# Fitting a helical minibinder to a tetratricopeptide repeat protein

A surface that mixes acidic and basic side chains with exposed tyrosines and leucines poses a chemical problem: a binder must cover the nonpolar groups while compensating the charges it strips of water. Here that surface belonged to a tetratricopeptide repeat protein from Didymodactylos carnosus, and the binder had 91 residues.

Target sequence: MGELDKAEKYYKRLLSELTVGDSGIADCYIGLGLVHRDKGEYDLALMNYEKALKIELKALPPDHPLLASTYSNIGLLHEATRTWQSALEYHSKAAEIRRKSLPTTHPQLVTTENDIRRVKAQLK

Starting binder: PFKKLAKIFKKLAKVIFERFSKIDDKEEAKELIKKFLDANDEIVEKDADEYIEMKENGELSEEEVEDFREFLSAAARVFRILAELKSELNS

Predicted complex (target, then binder):
Amino acid sequence: MGELDKAEKYYKRLLSELTVGDSGIADCYIGLGLVHRDKGEYDLALMNYEKALKIELKALPPDHPLLASTYSNIGLLHEATRTWQSALEYHSKAAEIRRKSLPTTHPQLVTTENDIRRVKAQLK
Amino acid sequence: PFKKLAKIFKKLAKVIFERFSKIDDKEEAKELIKKFLDANDEIVEKDADEYIEMKENGELSEEEVEDFREFLSAAARVFRILAELKSELNS
């Protein structure tokens, strides 16, 4: 079984065993989003990311590192679909969180700043 | 049993997150991610099969079912963090 198919089966199995309110549901949706993105199934990837984001916005404080990761995932997906303004908006949300909590040399913040620069170049 | 595993996996997720924030060598990070993914897959599959048999036989209390779901949630967090780091390192 391929690595992506194994990962997809795993996340779907976890979802079938979890119930409303379990903290792992959003994490499973992120995992499925990553699998679908890697398969080039961008509409399915976005649908899963949006499900995860809805749960996380309700459950996590607005400066939580996992929320920054979710915003970054959505931003990268919008880059893949060439929706550059949306990509900029989501990368900016991730950067806002990361700038508050991470030093400027931190790899995650550097990556997010590079993502913003790359997307801005596309908008010109 | 599952409650203890859930605590172990929650701690593992924190350790993985903190450790990767300090790793600068992308190839070392990729190998570490693979080792953690393989280990977590083996652990989760073994315990899931045992749980399914007991659940089908009506052998689990409501508390044990809840403990199992807590364990699965912790495992989902570990796999998500590892998958996101793998994705970032390959970009």
């Amino acid at each position: 079984m391929g690595e992506l198919d194994k990962a997809e089966k795993y996340y779907k199995r976890l979802l079938s065993e979890l119930t409303v309110g379990d903290s792992g549901i959003a994490d499973c949706y992120i995992g499925l989003g990553l699998v679908h993105r890697d398969k080039g199934e961008y509409d399915l990837a976005l649908m899963n990311y949006e499900k995860a984001l809805k749960i996380e916005l309700k459950a996590l404080p607005p400066d939580h590192p996992l929320l920054a990761s979710t915003y970054s995932n959505i931003g990268l997906l919008h880059e893949a679909t060439r929706t550059w303004q949306s990509a900029l908006e989501y990368h900016s949300k991730a950067a806002e969180i990361r700038r508050k909590s991470l030093p400027t040399t931190h790899p995650q913040l550097v990556t997010t700043e590079n993502d913003i620069r790359r997307v801005k170049a596309q908008l010109k | 049993p599952f409650k203890k595993l859930a605590k172990i996996f929650k701690k593992l997720a924190k350790v993985i997150f903190e450790r990767f924030s300090k790793i600068d060598d992308k190839e070392e990070a990729k190998e570490l991610i693979k080792k953690f993914l393989d280990a977590n897959d083996e652990i989760v599959e073994k315990d899931a099969d045992e749980y399914i048999e007991m659940k089908e036989n009506g052998e689990l209390s409501e508390e044990e079912v809840e403990d199992f779901r807590e364990f699965l949630s912790a495992a989902a967090r570990v796999f998500r963090i590892l998958a996101e780091l793998k994705s970032e390192l390959n970009s």

All structures and binding effects described here, however plausible, were computed rather than measured. Each trial made replacements in the current lead, the best binder so far.

## Trial 1: Ser73→Lys and Arg77→Val

In the Ser73→Lys, Arg77→Val variant, the predicted interaction was greatly weakened. On binder helix 3, Ser73 had hydrogen-bonded to the target's Gly24 backbone, while Arg77 had paired with target Asp27 and lain against Leu66. The variant could not be placed reliably, but valine cannot form that salt bridge, a likely cost.

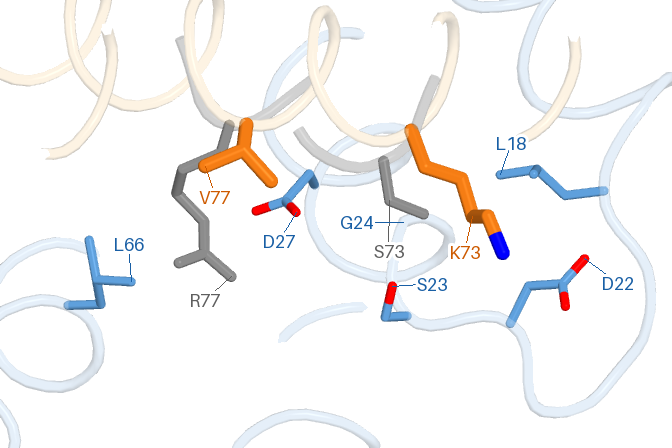
Ser73→Lys and Arg77→Val near target Gly24, Asp27 and Leu66, with old side chains gray, new ones orange and target residues blue. These views use one predicted model apiece and draw its polar contacts as dashes; the text follows the consensus of the predictions, so the two can differ.

## Trial 2: Arg77→Tyr and Arg80→Val

Predicted binding of the Arg77→Tyr, Arg80→Val variant was judged far worse. Arg80, also on helix 3, had formed salt bridges with target Asp27 and Glu56 and hydrogen bonds with Thr70 and the Leu66 backbone. No dependable pose emerged; removing both arginines probably left this acidic patch without partners.

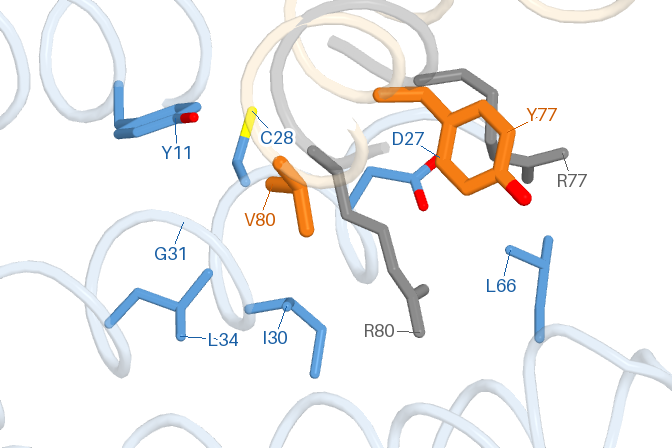
Arg77→Tyr and Arg80→Val, laid onto the earlier pose, near target Asp27, Ile30 and Leu66.

## Trial 3: Ile52→Arg and Ser73→Asn

For Ile52→Arg with Ser73→Asn, computed binding improved. On helix 2, Ile52 had only grazed target Arg13; Arg52 paired with target Glu17, despite Arg13's nearby positive charge. The longer amide of binder Asn73 kept the hydrogen bond to target Gly24 and added bonds to Asp22 and the Ser23 backbone, although binder Arg69 lost its packing. Either replacement could explain the gain, and both were carried forward.

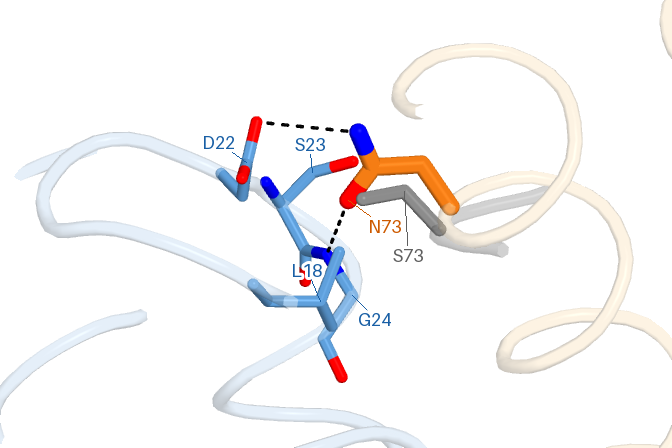
Ser73→Asn near target Asp22, Ser23 and Gly24.

## Trial 4: Asp38→Tyr and Phe68→Ala

With Asp38→Tyr and Phe68→Ala in place, modelled binding was weaker than for the current lead. Helix 2 lost Asp38's salt bridge to target Lys6, and helix 3 lost Phe68's faint contact with target Glu17. Neither new residue engaged steadily, and packing gained elsewhere apparently failed to compensate.

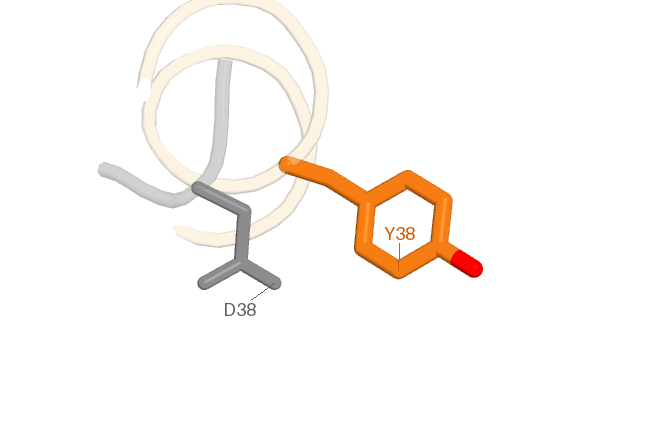
Asp38→Tyr, with the old binder laid onto the new pose.

## Trial 5: Val44→Trp

With Val44→Trp, the binder was predicted to grip less well. Valine on helix 2 had rested against target Tyr10; tryptophan also reached Arg13 and Leu14, but binder Asp38 lost its bridge to target Lys6. The bulky ring may have disturbed the neighbouring fit.

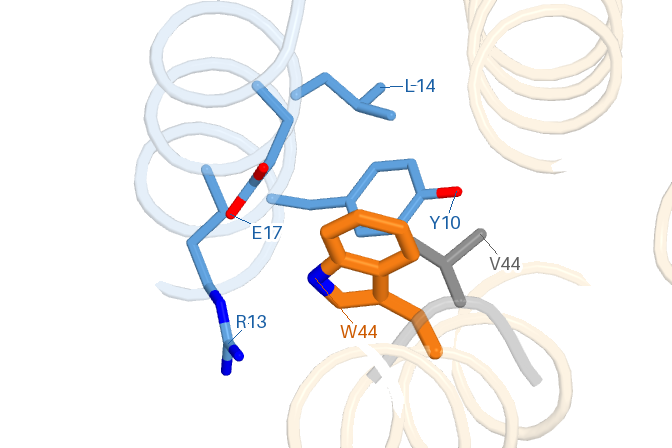
Val44→Trp near target Tyr10, Arg13 and Leu14.

## Trial 6: Asp49→Glu and Glu84→Pro

Set against the current lead, the Asp49→Glu, Glu84→Pro variant had far inferior predicted binding. Asp49 on helix 2 had paired with target Arg13, while Glu84 had touched target Ile30 and hydrogen-bonded to target Asn73. The new pose was uncertain, but proline, lacking a backbone amide hydrogen, plausibly disrupted helix 3.

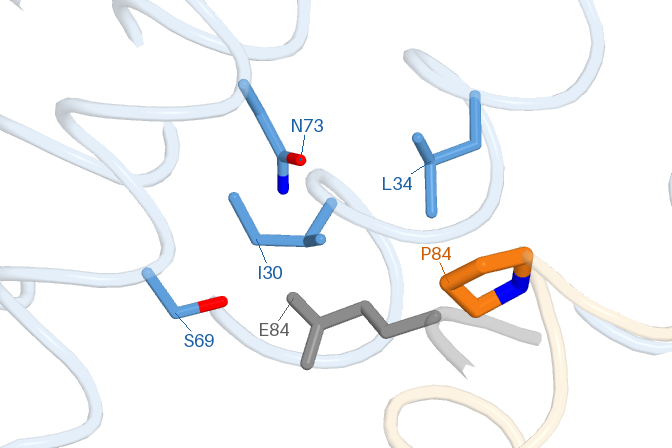
Glu84→Pro near target Ile30 and Asn73.

## Trial 7: Arg69→Lys and Glu84→Ile

In the Arg69→Lys, Glu84→Ile variant, the modelled interaction was sharply weakened. Lys69 on helix 3 preserved arginine's links to target Thr19 and Asp22. Ile84 met target Ser69 but could not hydrogen-bond to target Asn73, making it the likelier cause. Binder Asp38's salt bridge also disappeared.

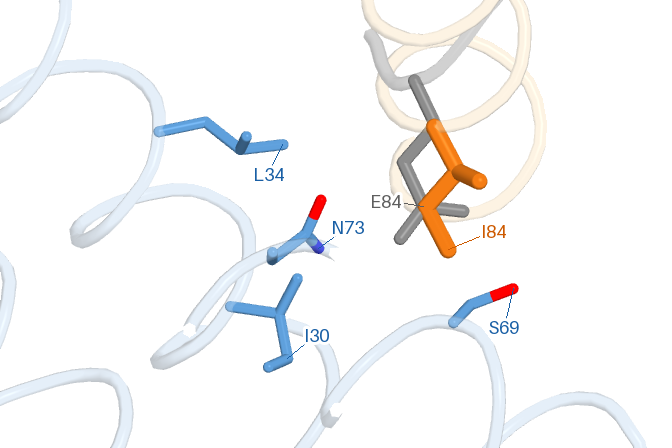
Glu84→Ile near target Ile30, Ser69 and Asn73.

## Trial 8: Asp38→Trp and Phe68→Asn

Computed binding of the Asp38→Trp, Phe68→Asn variant was judged worse. Neither new side chain held a lasting contact. Since Phe68 had merely brushed target Glu17, losing the negative charge opposite target Lys6 again seemed the simpler explanation.

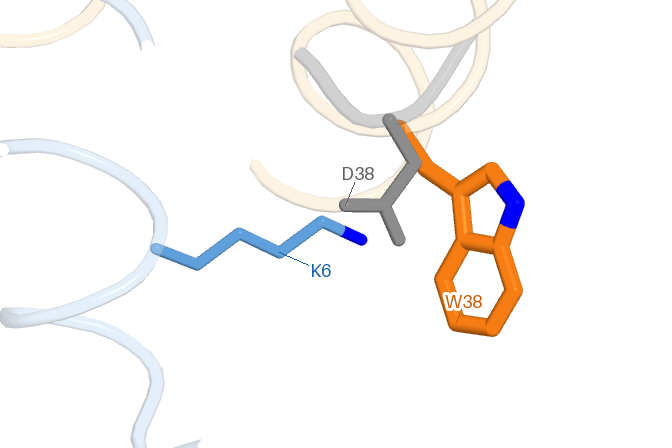
Asp38→Trp near target Lys6.

## Trial 9: Asn40→Glu

For Asn40→Glu, predicted binding improved. Asparagine on helix 2 had made no stable contact, whereas glutamate hydrogen-bonded to target Tyr10. Its extra reach probably brought a good acceptor to the tyrosine hydroxyl. The replacement joined the current lead.

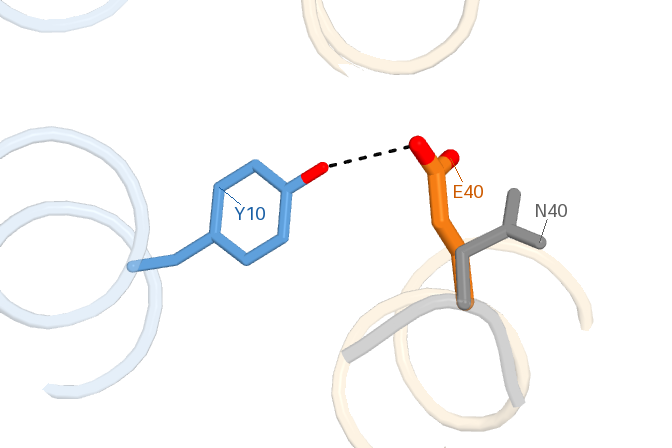
Asn40→Glu near target Tyr10.

## Trial 10: Leu85→Tyr and Ser91→Arg

With Leu85→Tyr and Ser91→Arg in place, modelled binding was stronger. Position 85 on helix 3 engaged the target steadily in neither form. At the binder's tip, where serine had lacked a partner, Arg91 lay against target Leu76 and paired with Asp115, though close to positively charged Arg118. That foothold was the likelier source of the gain, and both replacements were kept.

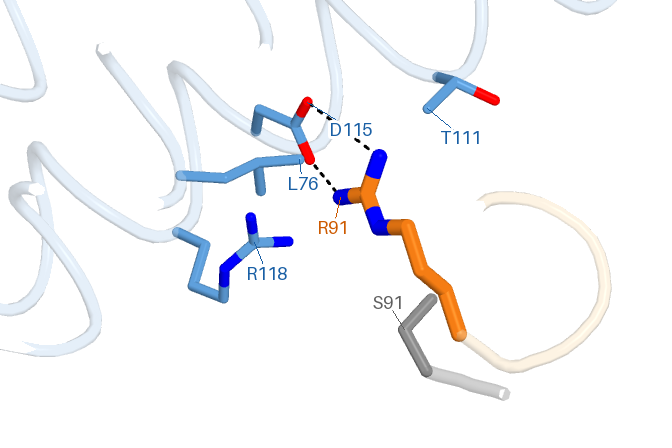
Ser91→Arg near target Leu76, Asp115 and Arg118.

## Trial 11: Leu72→Lys and Arg80→Lys

With Leu72→Lys and Arg80→Lys, the expected grip was far worse. Lys72 on helix 3 retained leucine's contacts with target Glu17 and Leu18 and added others. Lys80 still paired with target Asp27 but lost Glu56, Leu66 and Thr70, suggesting that charge alone could not replace arginine's broad hydrogen-bonding group. Several helix 2 contacts also vanished.

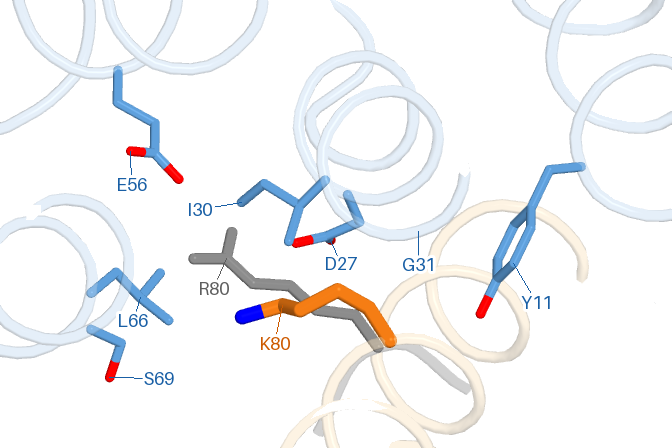
Arg80→Lys near target Asp27, Glu56 and Leu66.

## Trial 12: Ala76→Tyr and Arg77→Lys

Against the current lead, the Ala76→Tyr, Arg77→Lys variant was far inferior in computed binding. Ala76 on helix 3 had nestled against target Gly24. Tyrosine also reached target Tyr11, Ile25 and Cys28, but the binder shifted, perhaps for lack of room. Lys77 kept the bridge to target Asp27 while losing Leu66.

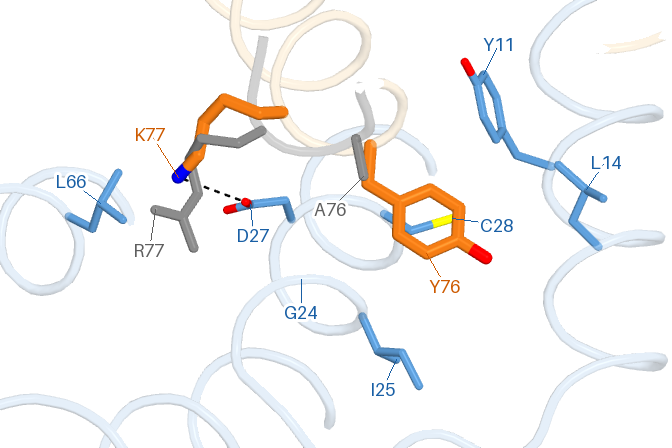
Ala76→Tyr and Arg77→Lys near target Tyr11, Gly24 and Asp27.

## Trial 13: Phe17→Ala and Ala48→Pro

In the Phe17→Ala, Ala48→Pro variant, the predicted interaction was much weakened. Removing the ring cost helix 1 a contact with target Gln108. Pro48, like alanine, only skimmed the target near Arg13, but may have distorted helix 2, where Asp38 and Glu40 lost their polar bonds.

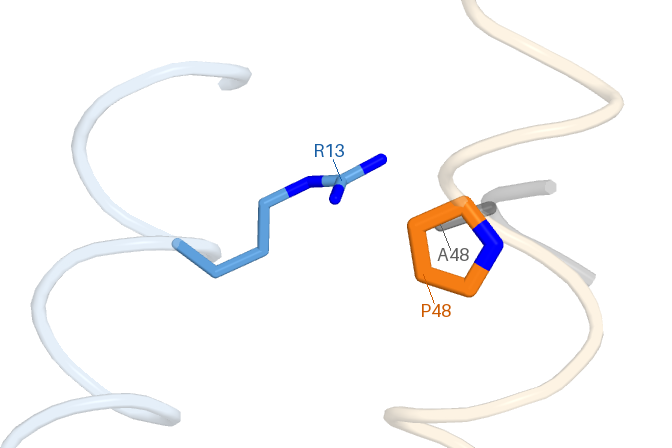
Ala48→Pro near target Arg13.

## Trial 14: Asn73→Arg and Arg80→Leu

Modelled binding of the Asn73→Arg, Arg80→Leu variant was judged far worse, and its placement was unresolved. Leucine could not reproduce Arg80's bridges to target Asp27 and Glu56, and arginine may have been too long for asparagine's niche beside target Asp22.

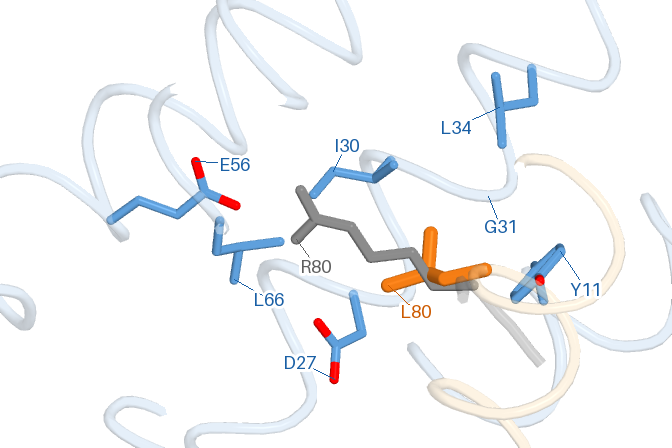
Arg80→Leu near target Asp27, Ile30 and Glu56.

## Trial 15: Arg80→Val and Arg91→Leu

For Arg80→Val with Arg91→Leu, computed binding deteriorated severely. The binder moved, leaving Val80 in faint contact around target Tyr11 and Leu34, and Leu91 without a steady partner. The lost bridges to target Asp27, Glu56 and Asp115 had probably helped hold it in register.

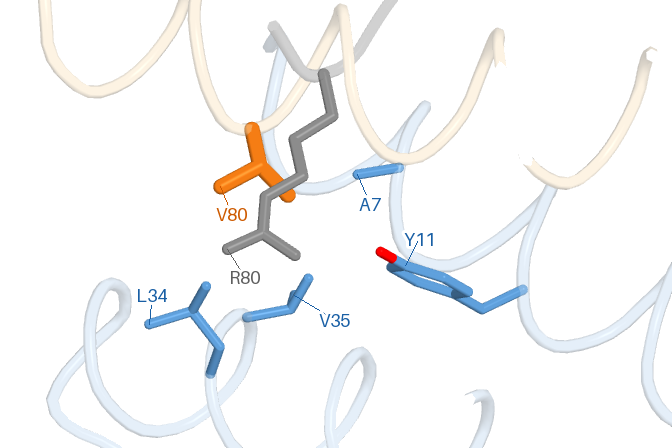
Arg80→Val near target Tyr11 and Leu34, with the old binder laid onto the new pose.

## Trial 16: Asn73→Tyr and Glu84→Gln

With Asn73→Tyr and Glu84→Gln in place, predicted binding was much weaker. Tyr73 leaned on target Leu18, giving up the hydrogen bonds to Asp22, Ser23 and Gly24. Gln84 still bonded to target Asn73, so the tyrosine seemed the costlier change, although binder Asp38 and Glu40 also lost their bonds.

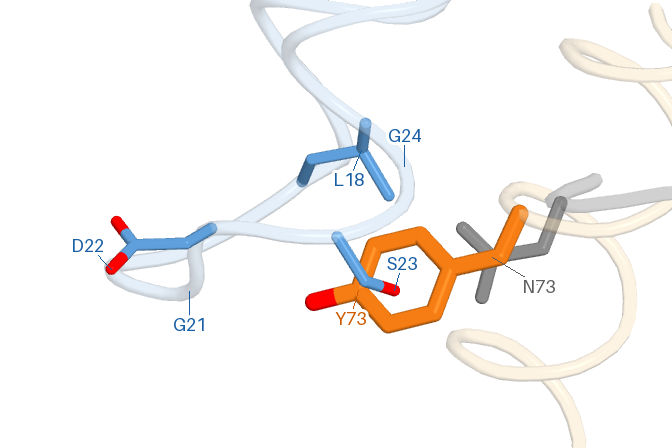
Asn73→Tyr near target Leu18, Asp22 and Gly24.

## Trial 17: Lys34→Glu and Arg77→Trp

With Lys34→Glu and Arg77→Trp, the binder was expected to grip far less well. Lys34 on helix 2 had grazed target Glu3, and glutamate put a like charge there. Trp77 touched target Asp27 but offered no salt bridge. Both changes plausibly worsened the charge match.

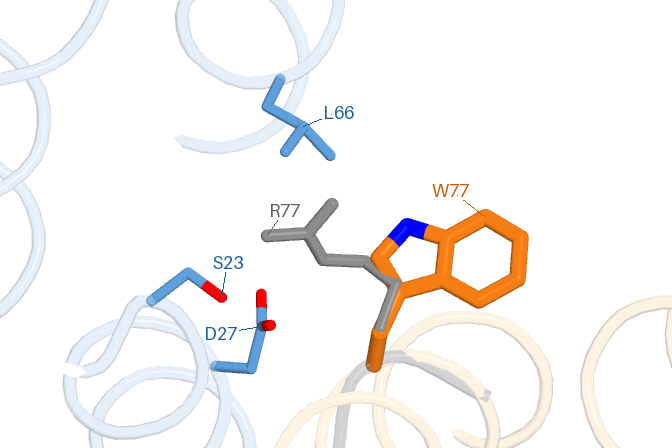
Arg77→Trp near target Asp27 and Leu66.

## Trial 18: Phe17→Trp

The Phe17→Trp variant was essentially indistinguishable from the current lead in predicted binding. The larger ring on helix 1 kept the contact with target Gln108 and spread onto His106 and Pro107. The added contact brought no evident benefit, so Phe17 stayed.

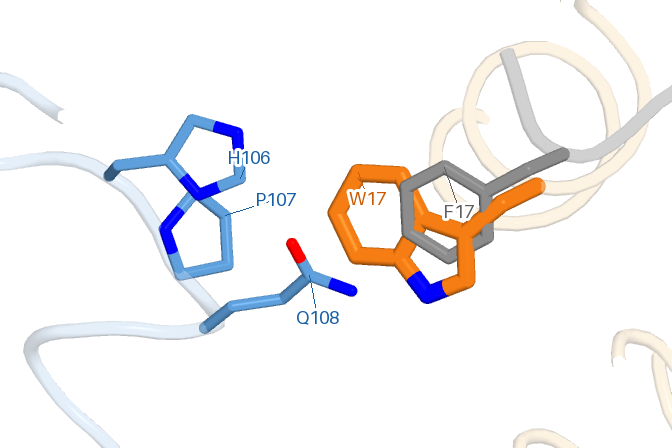
Phe17→Trp near target His106, Pro107 and Gln108.

## Trial 19: Glu40→Arg and Asp41→Pro

In the Glu40→Arg, Asp41→Pro variant, the computed interaction was greatly weakened. Arg40 lay against target Ala7 and Tyr10, hydrogen-bonding to Tyr11 instead of Tyr10. Pro41 lost aspartate's packing against target Tyr10 and may have strained helix 2, whose Asp38 no longer paired with target Lys6 and approached acidic Glu3.

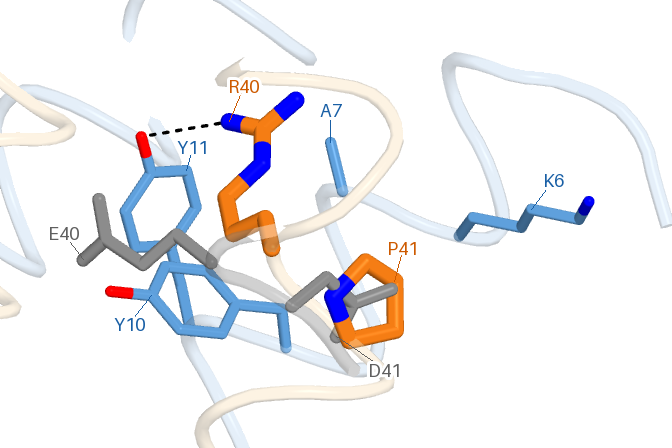
Glu40→Arg and Asp41→Pro near target Lys6, Tyr10 and Tyr11.

## The resulting design and its lessons

The best design overall carried Asn40→Glu, Ile52→Arg, Ser73→Asn, Leu85→Tyr and Ser91→Arg. It was predicted to bind far better than the starting binder, through a confidently modelled interface.

Final binder: PFKKLAKIFKKLAKVIFERFSKIDDKEEAKELIKKFLDAEDEIVEKDADEYREMKENGELSEEEVEDFREFLNAAARVFRILAEYKSELNR

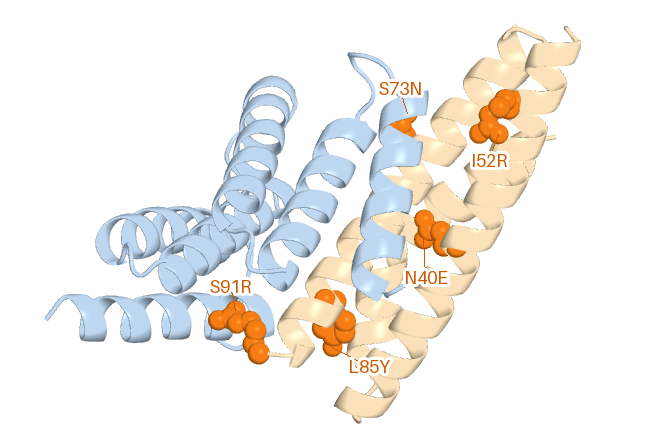
The final complex, with the target pale blue, the binder pale orange and side chains that differ from the start as orange spheres.

The predictions favored an interface centred on binder helix 3, with arginines at 77 and 80 facing the acidic patch around target Asp27. Around them, they favored a compact hydrogen-bonding Asn73, a small Ala76 against target Gly24, and Glu84 reaching target Asn73. Binder Leu72 and Phe79 supplied nonpolar packing, and Arg91 extended the interface to target Asp115. Phe79 was never varied and the others changed only in pairs, so their individual importance remained an inference.

On helix 2, the models favored acids at 38, 40 and 49, opposite target Lys6, Tyr10 and Arg13, along with a modestly sized Val44 and an arginine at 52 beside target Glu17. They disfavored variants that put proline in these helices, replaced the central arginines even with lysine, or traded well-placed polar bonds for aromatic bulk.